Q: What chemical problem does this site pose for a binder?

A: It mixes nonpolar side chains with charges and exposed backbone, so a binder has to displace water without leaving polar groups unpaired. The target is a bacterial SnoaL-like domain-containing protein, and the binder is a nanobody. All structures and binding outcomes here are computed predictions, not measurements.

Q: The target sequence is: MSLALPHAISDYFAISNGADIANVKHCFTADAVVTDEGKTHKGHAAIEAWQRAAQAAFDYSVEPVQFLTEGHRVTVTSNVVGNFPGSPIVLKHAFDLVGDKINTLEII

The starting nanobody, numbered sequentially rather than by an antibody scheme, is: QVQLQESGGGLVQAGGSLRLSCTTSGFDLSNVVISWFRQAPGEEREFVGAIMTRFGSTDYADSVKGRFTISRDNAKNTFYLQMNSLKTEDTAVYYCAATRSGYSTSSKDYDYWGQGTQVTVSS

Backbone model:
């Protein structure tokens, strides 16, 4: 049973789970900002580098299990499993959409 | 020139508390496991606990679970080991260590080490 996430968000989770990082430009706006670990990553090149570094470091998978939409903001609850201390964990991803693309992402 | 430096060790009575610090420099801490190990005289380094920087998630050796807590400061370059309800068996040199190669409880899987800080728990 899969969630009916907005396409851009579903594509982001596919990238997080190993799909081609080049697809970042198709699901994020040109001026998009990702906030993770108190750091910001602005624009496609920085977001690609951020995701590539995560994939190079650890094997993990992200499974969205629930989401809440409030206007343009979509908050996704996900199970994350991998080779890291405390696995499995639950993370939340807060997305703001502009049109059909992600403009901001904050990992909580 | 990656560096890890422990501080905060000392002498404490059994039942007491102590907080160790591990300050990092020259190190990109994205997607890193930071672990604490300890070594008593004549023994091998023993895993104490670990934190994954990306997720903030932690794991602990059974012998310290519920008593020790690992956390990270807001500046993200210092990691803490809060040790509560200390026992004489906790007496050791405590080391922080780092790896980018996946989580392990084996000291030989860690690439970077501090010099250690002595914790002595008296009865």
């Amino acid at each position: 049973m899969s969630l009916a996430l907005p396409h851009a968000i579903s594509d982001y989770f596919a990238i997080s789970n190993g799909a081609d990082i080049a697809n970042v430009k198709h699901c994020f706006t040109a001026d998009a900002v990702v906030t993770d670990e108190g750091k910001t990553h602005k624009g496609h090149a920085a977001i690609e580098a951020w995701q590539r570094a995560a994939q190079a470091a650890f094997d993990y998978s992200v499974e969205p299990v629930q989401f809440l939409t409030e206007g343009h903001r979509v908050t996704v609850t996900s199970n994350v499993v991998g080779n890291f201390p405390g696995s499995p964990i639950v993370l939340k991803h807060a997305f703001d959409l502009v049109g059909d693309k992600i403009n901001t992402l904050e990992i909580i | 020139q990656v560096q890890l430096q422990e501080s905060g060790g000392g002498l404490v009575q059994a039942g007491g508390s102590l907080r160790l610090s591990c300050t990092t420099s020259g190190f990109d801490l994205s997607n890193v496991v930071i672990s604490w190990f300890r070594q008593a005289p004549g023994e091998e380094r023993e895993f104490v606990g670990a934190i994954m920087t990306r997720f903030g998630s932690t794991d602990y050796a059974d012998s310290v679970k519920g008593r020790f807590t690992i956390s990270r400061d807001n500046a993200k370059n210092t990691f803490y080991l809060q040790m509560n309800s200390l026992k004489t068996e906790d007496t050791a040199v405590y080391y922080c260590a780092a790896t980018r190669s996946g989580y392990s409880t084996s000291s030989k899987d860690y690439d970077y080490w501090g010099q250690g800080t002595q914790v002595t728990v008296s009865s």

Taking that as the current lead, does the Ser30Asn/Thr105Arg variant lose affinity?

A: Yes, predicted affinity falls sharply. The binder's Ser30, in CDR1, only grazes target Glu37 and Lys39, and its Thr105, in CDR3, has no stable contact. The variant cannot be placed reliably, and such light contacts don't explain why.

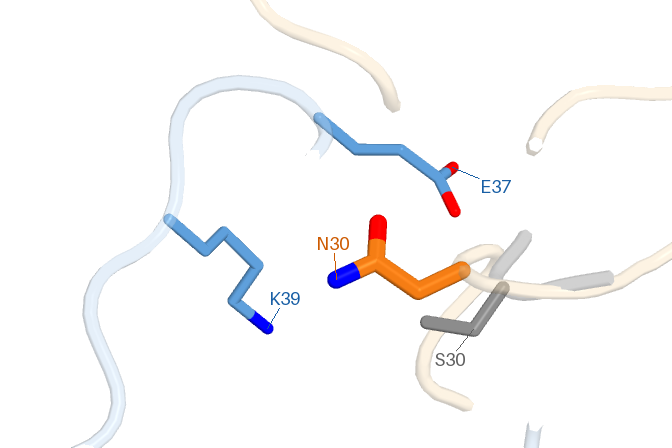
Ser30Asn is shown with the old side chain gray, the new one orange, and target Glu37 and Lys39 blue. Only one of the repeated predictions is pictured each time, with dashes for its possible hydrogen bonds; a bond that most other predictions lack is treated as absent in the text.

Q: Does the nanobody bind better with Arg54Tyr?

A: No, it is predicted to bind far worse. Arg54, in the binder's CDR2, forms a salt bridge with target Asp36 and rests against Glu37. Tyrosine has no positive charge, which may be why no convincing complex emerges.

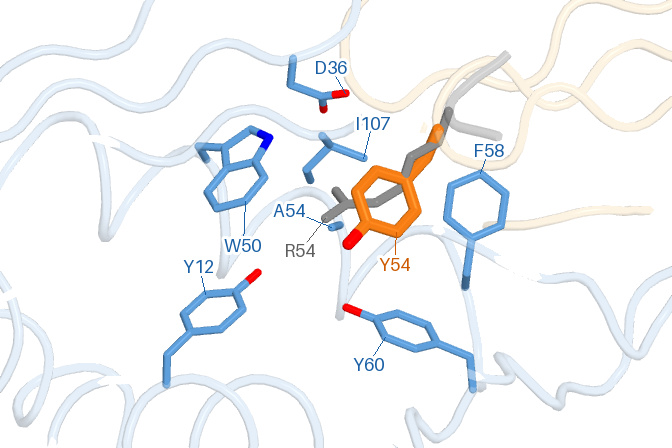
Arg54Tyr is shown among target residues including Asp36, Trp50 and Phe58.

Q: Before I order Phe55Asp/Ser57Val/Arg100Leu/Gly102Tyr, does it hurt binding?

A: Yes, modelled binding suffers badly, with no dependable placement. The binder's Phe55 lies against target Phe84, Ile89 and Leu91, and its Ser57 hydrogen-bonds to the target's Pro85 backbone. Aspartate would bring charge to a greasy patch, and valine lacks a hydroxyl. Either could be costly, though the two lightly contacting CDR3 positions may contribute.

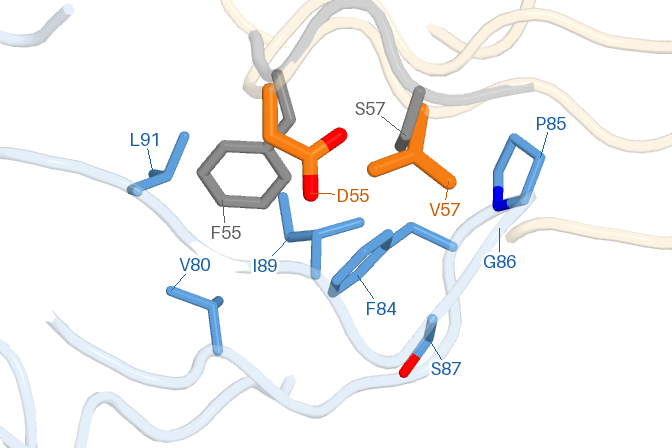
Phe55Asp and Ser57Val are laid onto the earlier pose beside target Phe84, Pro85, Ile89 and Leu91.

Q: True or false: Asp28Gln/Thr58Gln/Gly102Leu/Tyr103Met binds less well than the current lead.

A: True, far less well in the prediction. The binder's Asp28 pairs with target Lys39, its Thr58 shares a backbone hydrogen bond with target Gly86, and its Tyr103 covers target Asn83, Phe84 and Pro85. The variant's position is uncertain, and lost charge, a lost ring and new bulk in place of glycine are all suspects.

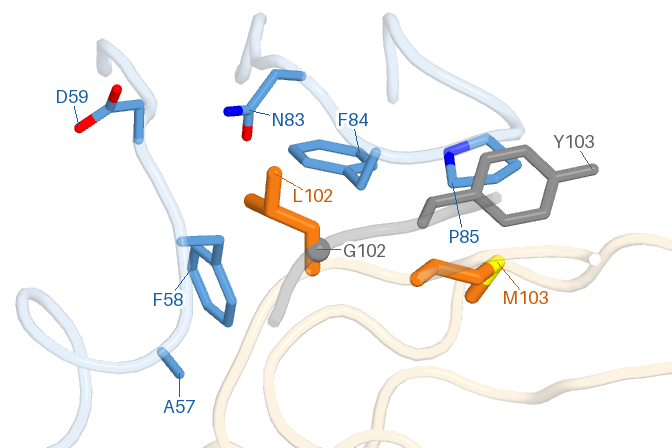
Tyr103Met and Gly102Leu appear near target Phe58, Asn83, Phe84 and Pro85.

Q: If the Ile51Leu variant were made, would it lose grip?

A: Yes, its grip is expected to loosen greatly. The binder's Ile51 merely brushes target Pro85, yet its isomer leaves no trustworthy complex. The contacts don't account for that.

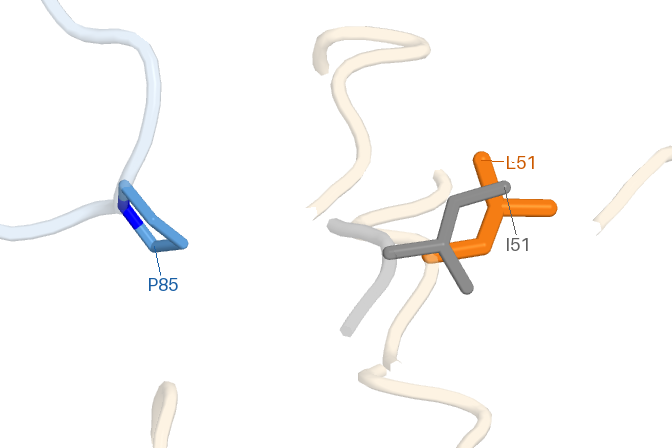
Ile51Leu is shown beside target Pro85.

Q: I only have budget for improvements. Does Ile51Tyr/Tyr103Asn qualify?

A: It doesn't; predicted binding is about flat, so the current lead stays. The binder's Tyr51 has no lasting contact, while its Asn103 still lies against target Phe84 and Pro85 and makes a backbone hydrogen bond with Asn83. A ring at binder position 103 seems dispensable, at least in this pairing.

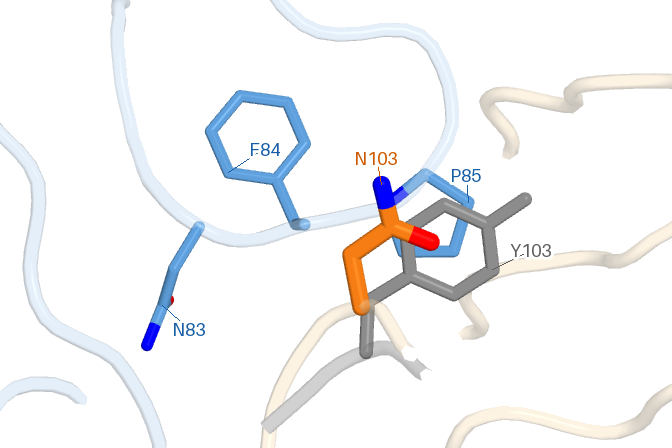
Tyr103Asn is shown with target Asn83, Phe84 and Pro85.

Q: Does the Leu29Ile/Arg54Glu variant lose affinity?

A: Yes, computed affinity drops steeply, and no clear binding mode remains. The binder's Leu29 hardly reaches target Glu37, whereas its Arg54 pairs with target Asp36. Glutamate would face two acidic residues, making repulsion a plausible cause.

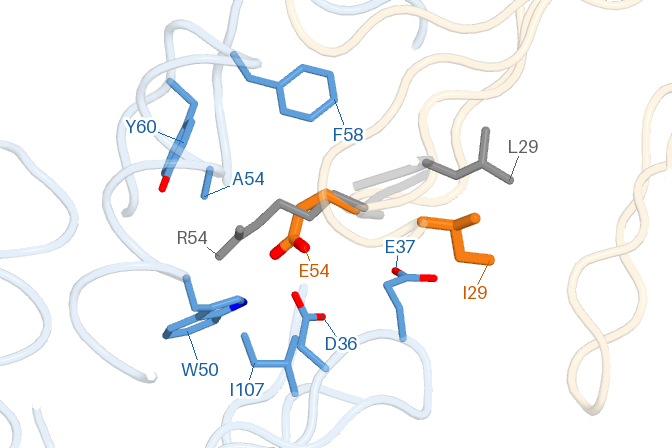
Arg54Glu and Leu29Ile appear with target Asp36, Glu37 and Trp50.

Q: Is binding better with Leu29Arg/Asn31Ile?

A: No, it is predicted to be much worse. In the binder's CDR1, Leu29 skims target Glu37, and Asn31 sits against target Ala57 and Phe58. Arginine might seem to suit a nearby glutamate, but there is no reliable complex to show that pairing or explain the loss.

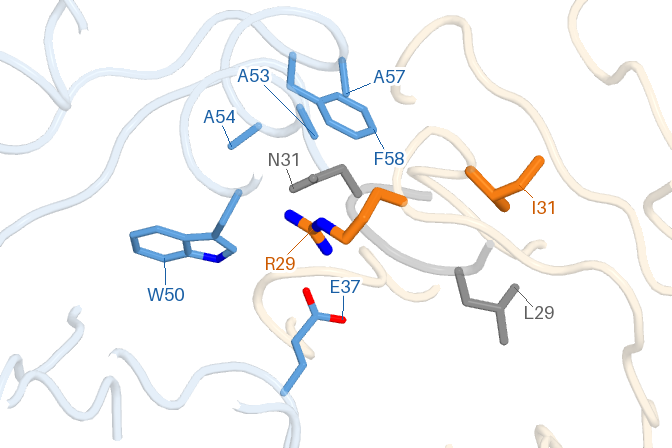
Leu29Arg and Asn31Ile are laid onto the earlier pose near target Glu37, Ala57 and Phe58.

Q: Before Val33Ile/Thr53Ile/Phe55Asn/Asp59Ser goes on the order sheet, does it hurt binding?

A: Yes, predicted binding suffers heavily, and placement becomes uncertain. The binder's Val33 and Asp59 both touch target Pro85, and its Thr53 grazes target Glu37. Its Phe55 gives way to a small polar amide, probably a poor match for the nonpolar patch, though this trial isolates nothing.

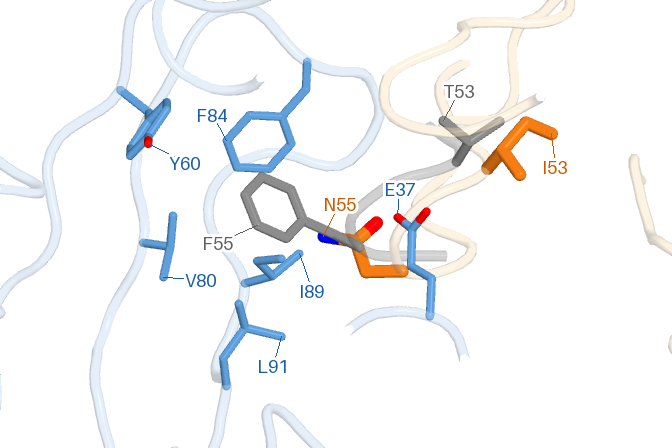
Phe55Asn and Thr53Ile appear with target Glu37, Phe84, Ile89 and Leu91.

Q: True or false: Thr58Leu/Arg100Val weakens binding.

A: True, and the modelled loss is large, with no settled complex. The binder's Thr58 bonds to target Gly86 through backbone atoms that leucine also has, and its Arg100 scarcely meets target Ala57. These contacts leave the result unexplained.

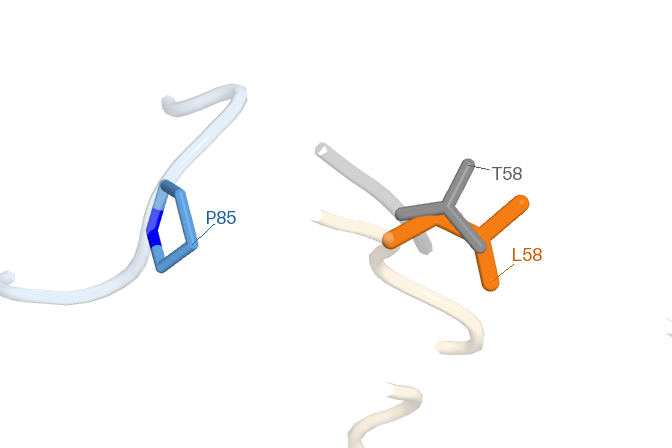
Thr58Leu is shown near target Pro85.

Q: Would a Phe55Trp variant lose grip?

A: No, its predicted grip tightens, and it becomes the current lead. Tryptophan keeps the contacts with target Phe84, Ile89 and Leu91 and also reaches Tyr60 and Val80. The larger ring presumably buries more nonpolar surface. The binder's Gly102 also gains a backbone hydrogen bond with target Ala57.

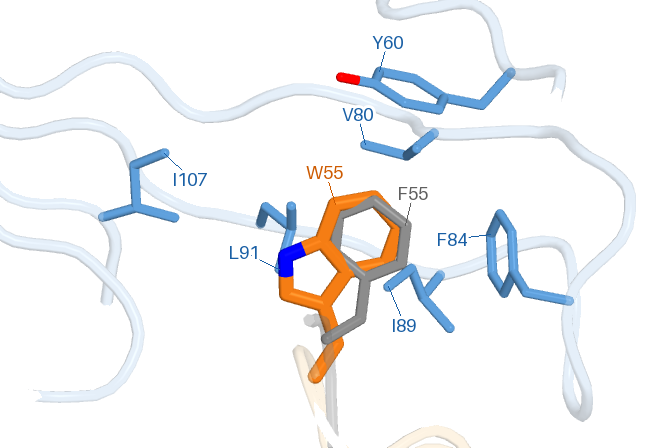
Phe55Trp is shown among target Tyr60, Val80, Phe84, Ile89 and Leu91.

Q: Does Trp55His/Ser101Met earn a place in my budget?

A: It doesn't; predicted binding goes far down. Histidine retains only target Leu91 from that patch, and methionine loses serine's faint touch on target Ala57. The smaller, more polar ring probably covers the patch poorly, although the two effects aren't separated.

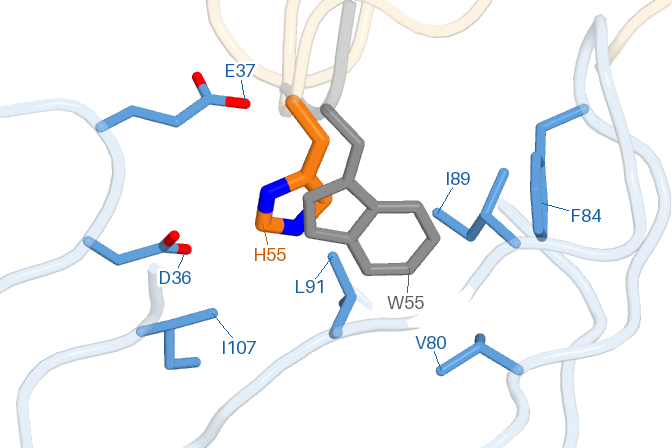
Trp55His appears with target Val80, Phe84, Ile89 and Leu91.

Q: Does Ala50Lys/Arg54Leu/Ser57Asn/Ser101Thr cost affinity?

A: Yes, a great deal in the prediction, which offers no credible complex. Leucine cannot keep the salt bridge to target Asp36. The binder's small Ala50 and Ser57 both contact target Pro85, so larger replacements may also crowd that loop.

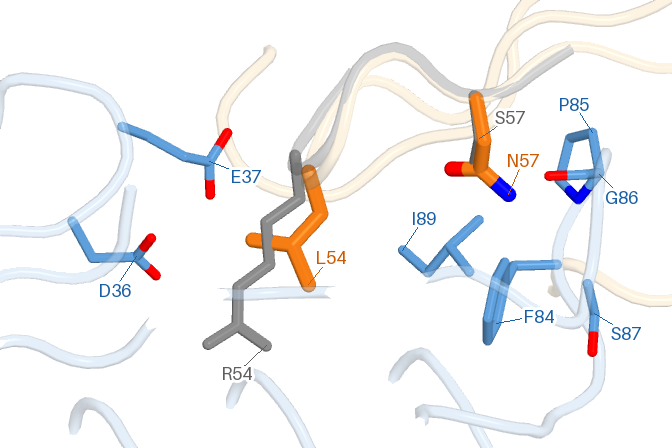
Arg54Leu and Ser57Asn are laid onto the earlier pose beside target Asp36, Glu37 and Pro85.

Q: Does the nanobody bind better with Met52Leu/Thr53Lys/Thr99Ile/Ser101Arg?

A: Yes, it is predicted to bind better, and all four substitutions join Trp55 in the current lead. Where serine only brushes target Ala57, the binder's Arg101 lies against it, hydrogen-bonds to the backbone of target Gln55 and Ala56, and forms a salt bridge with target Asp59. The binder's Lys53 settles against target Glu37, though near the like-charged Lys39.

Its Leu52 keeps methionine's contacts with target Phe58, Phe84 and Pro85, and its Ile99 makes no stable contact. Target Phe58 trades binder Val33 for Trp55, and binder Arg54 leaves target Glu37. The new arginine is a tempting explanation, but it is never tested alone.

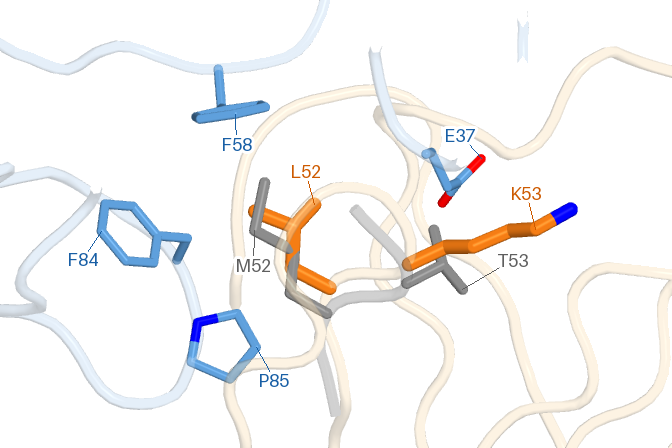
Met52Leu and Thr53Lys appear with target Glu37, Phe58, Phe84 and Pro85.

Q: Before I order Ser30Asp/Trp55Phe, does it hurt binding?

A: No, it helps predicted binding, and both substitutions carry forward. The binder's Ser30, by now hydrogen-bonded to target Glu37 and Lys39, becomes an aspartate that forms a salt bridge with that lysine. Phenylalanine keeps tryptophan's contacts except target Leu91.

Elsewhere, binder Asn31 shifts from target Ala54, Ala57 and Phe58 to Ala53, binder Val33 regains target Phe58, and binder Arg54 bonds to the target's Trp50 backbone. The charge pair may drive the gain, so this trial doesn't show that phenylalanine beats tryptophan.

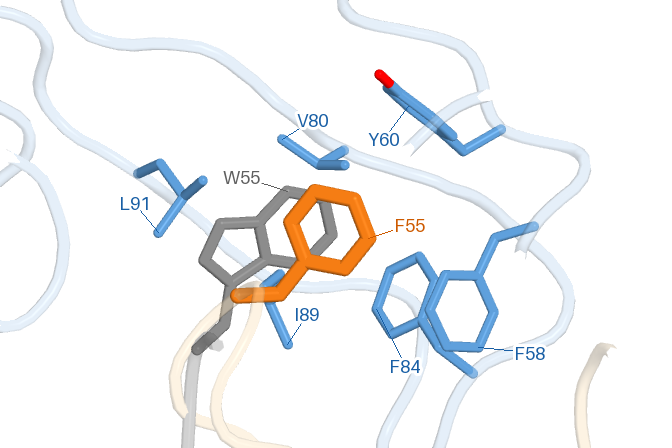
Trp55Phe is shown among target Phe58, Tyr60, Val80, Phe84, Ile89 and Leu91.

Q: True or false: with Leu52Phe, binding falls below that of the current lead.

A: True, predicted binding falls far below. Leucine here touches target Phe58 and Pro85, and phenylalanine adds Phe84, while binder Phe55 regains target Leu91. However, binder Asn31 and Lys53 lose their packing against target Ala53 and Glu37 respectively, and binder Arg54 loses its bond to target Trp50. The rigid ring may nudge its neighbours out of place.

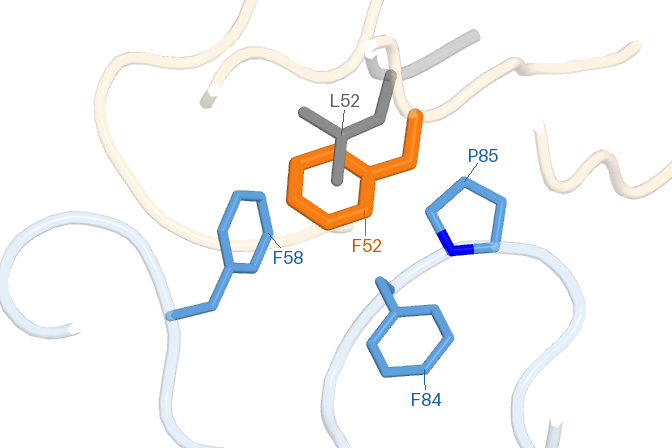
Leu52Phe is shown with target Phe58, Phe84 and Pro85.

Q: Which design comes out best overall?

A: The one carrying Ser30Asp/Met52Leu/Thr53Lys/Thr99Ile/Ser101Arg, with its original Phe55 restored. It is predicted to bind far better than the start, through a confidently modelled interface.

Its sequence is: QVQLQESGGGLVQAGGSLRLSCTTSGFDLDNVVISWFRQAPGEEREFVGAILKRFGSTDYADSVKGRFTISRDNAKNTFYLQMNSLKTEDTAVYYCAAIRRGYSTSSKDYDYWGQGTQVTVSS

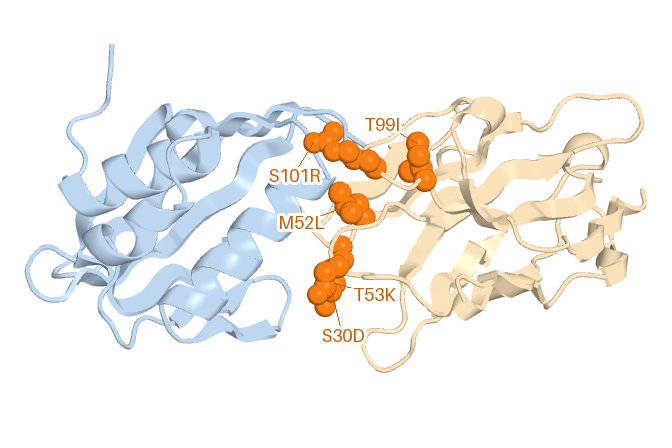
The whole final complex is shown with the target pale blue, the binder pale orange, and side chains that differ from the start as orange spheres.

Q: So what does this target want from a binder?

A: The predictions favor phenylalanine or tryptophan at binder position 55, against the target's nonpolar patch around Tyr60, Val80, Phe84 and Ile89. Modest nonpolar side chains at binder positions 33, 50 and 52 surround target Pro85. Nearby, the favored design matches charges, with binder Arg54, Arg101 and Asp30 meeting target Asp36, Asp59 and Lys39 respectively. The binder's Ser57, Gly102 and Tyr103 add hydrogen bonds to the target backbone.

The predictions disfavor replacing the binder's Arg54 or putting phenylalanine at its position 52. Variants with smaller polar residues at binder position 55 also fare badly, though always alongside other substitutions. Even a conservative change with little target contact, such as Ile51Leu, can carry a large predicted cost.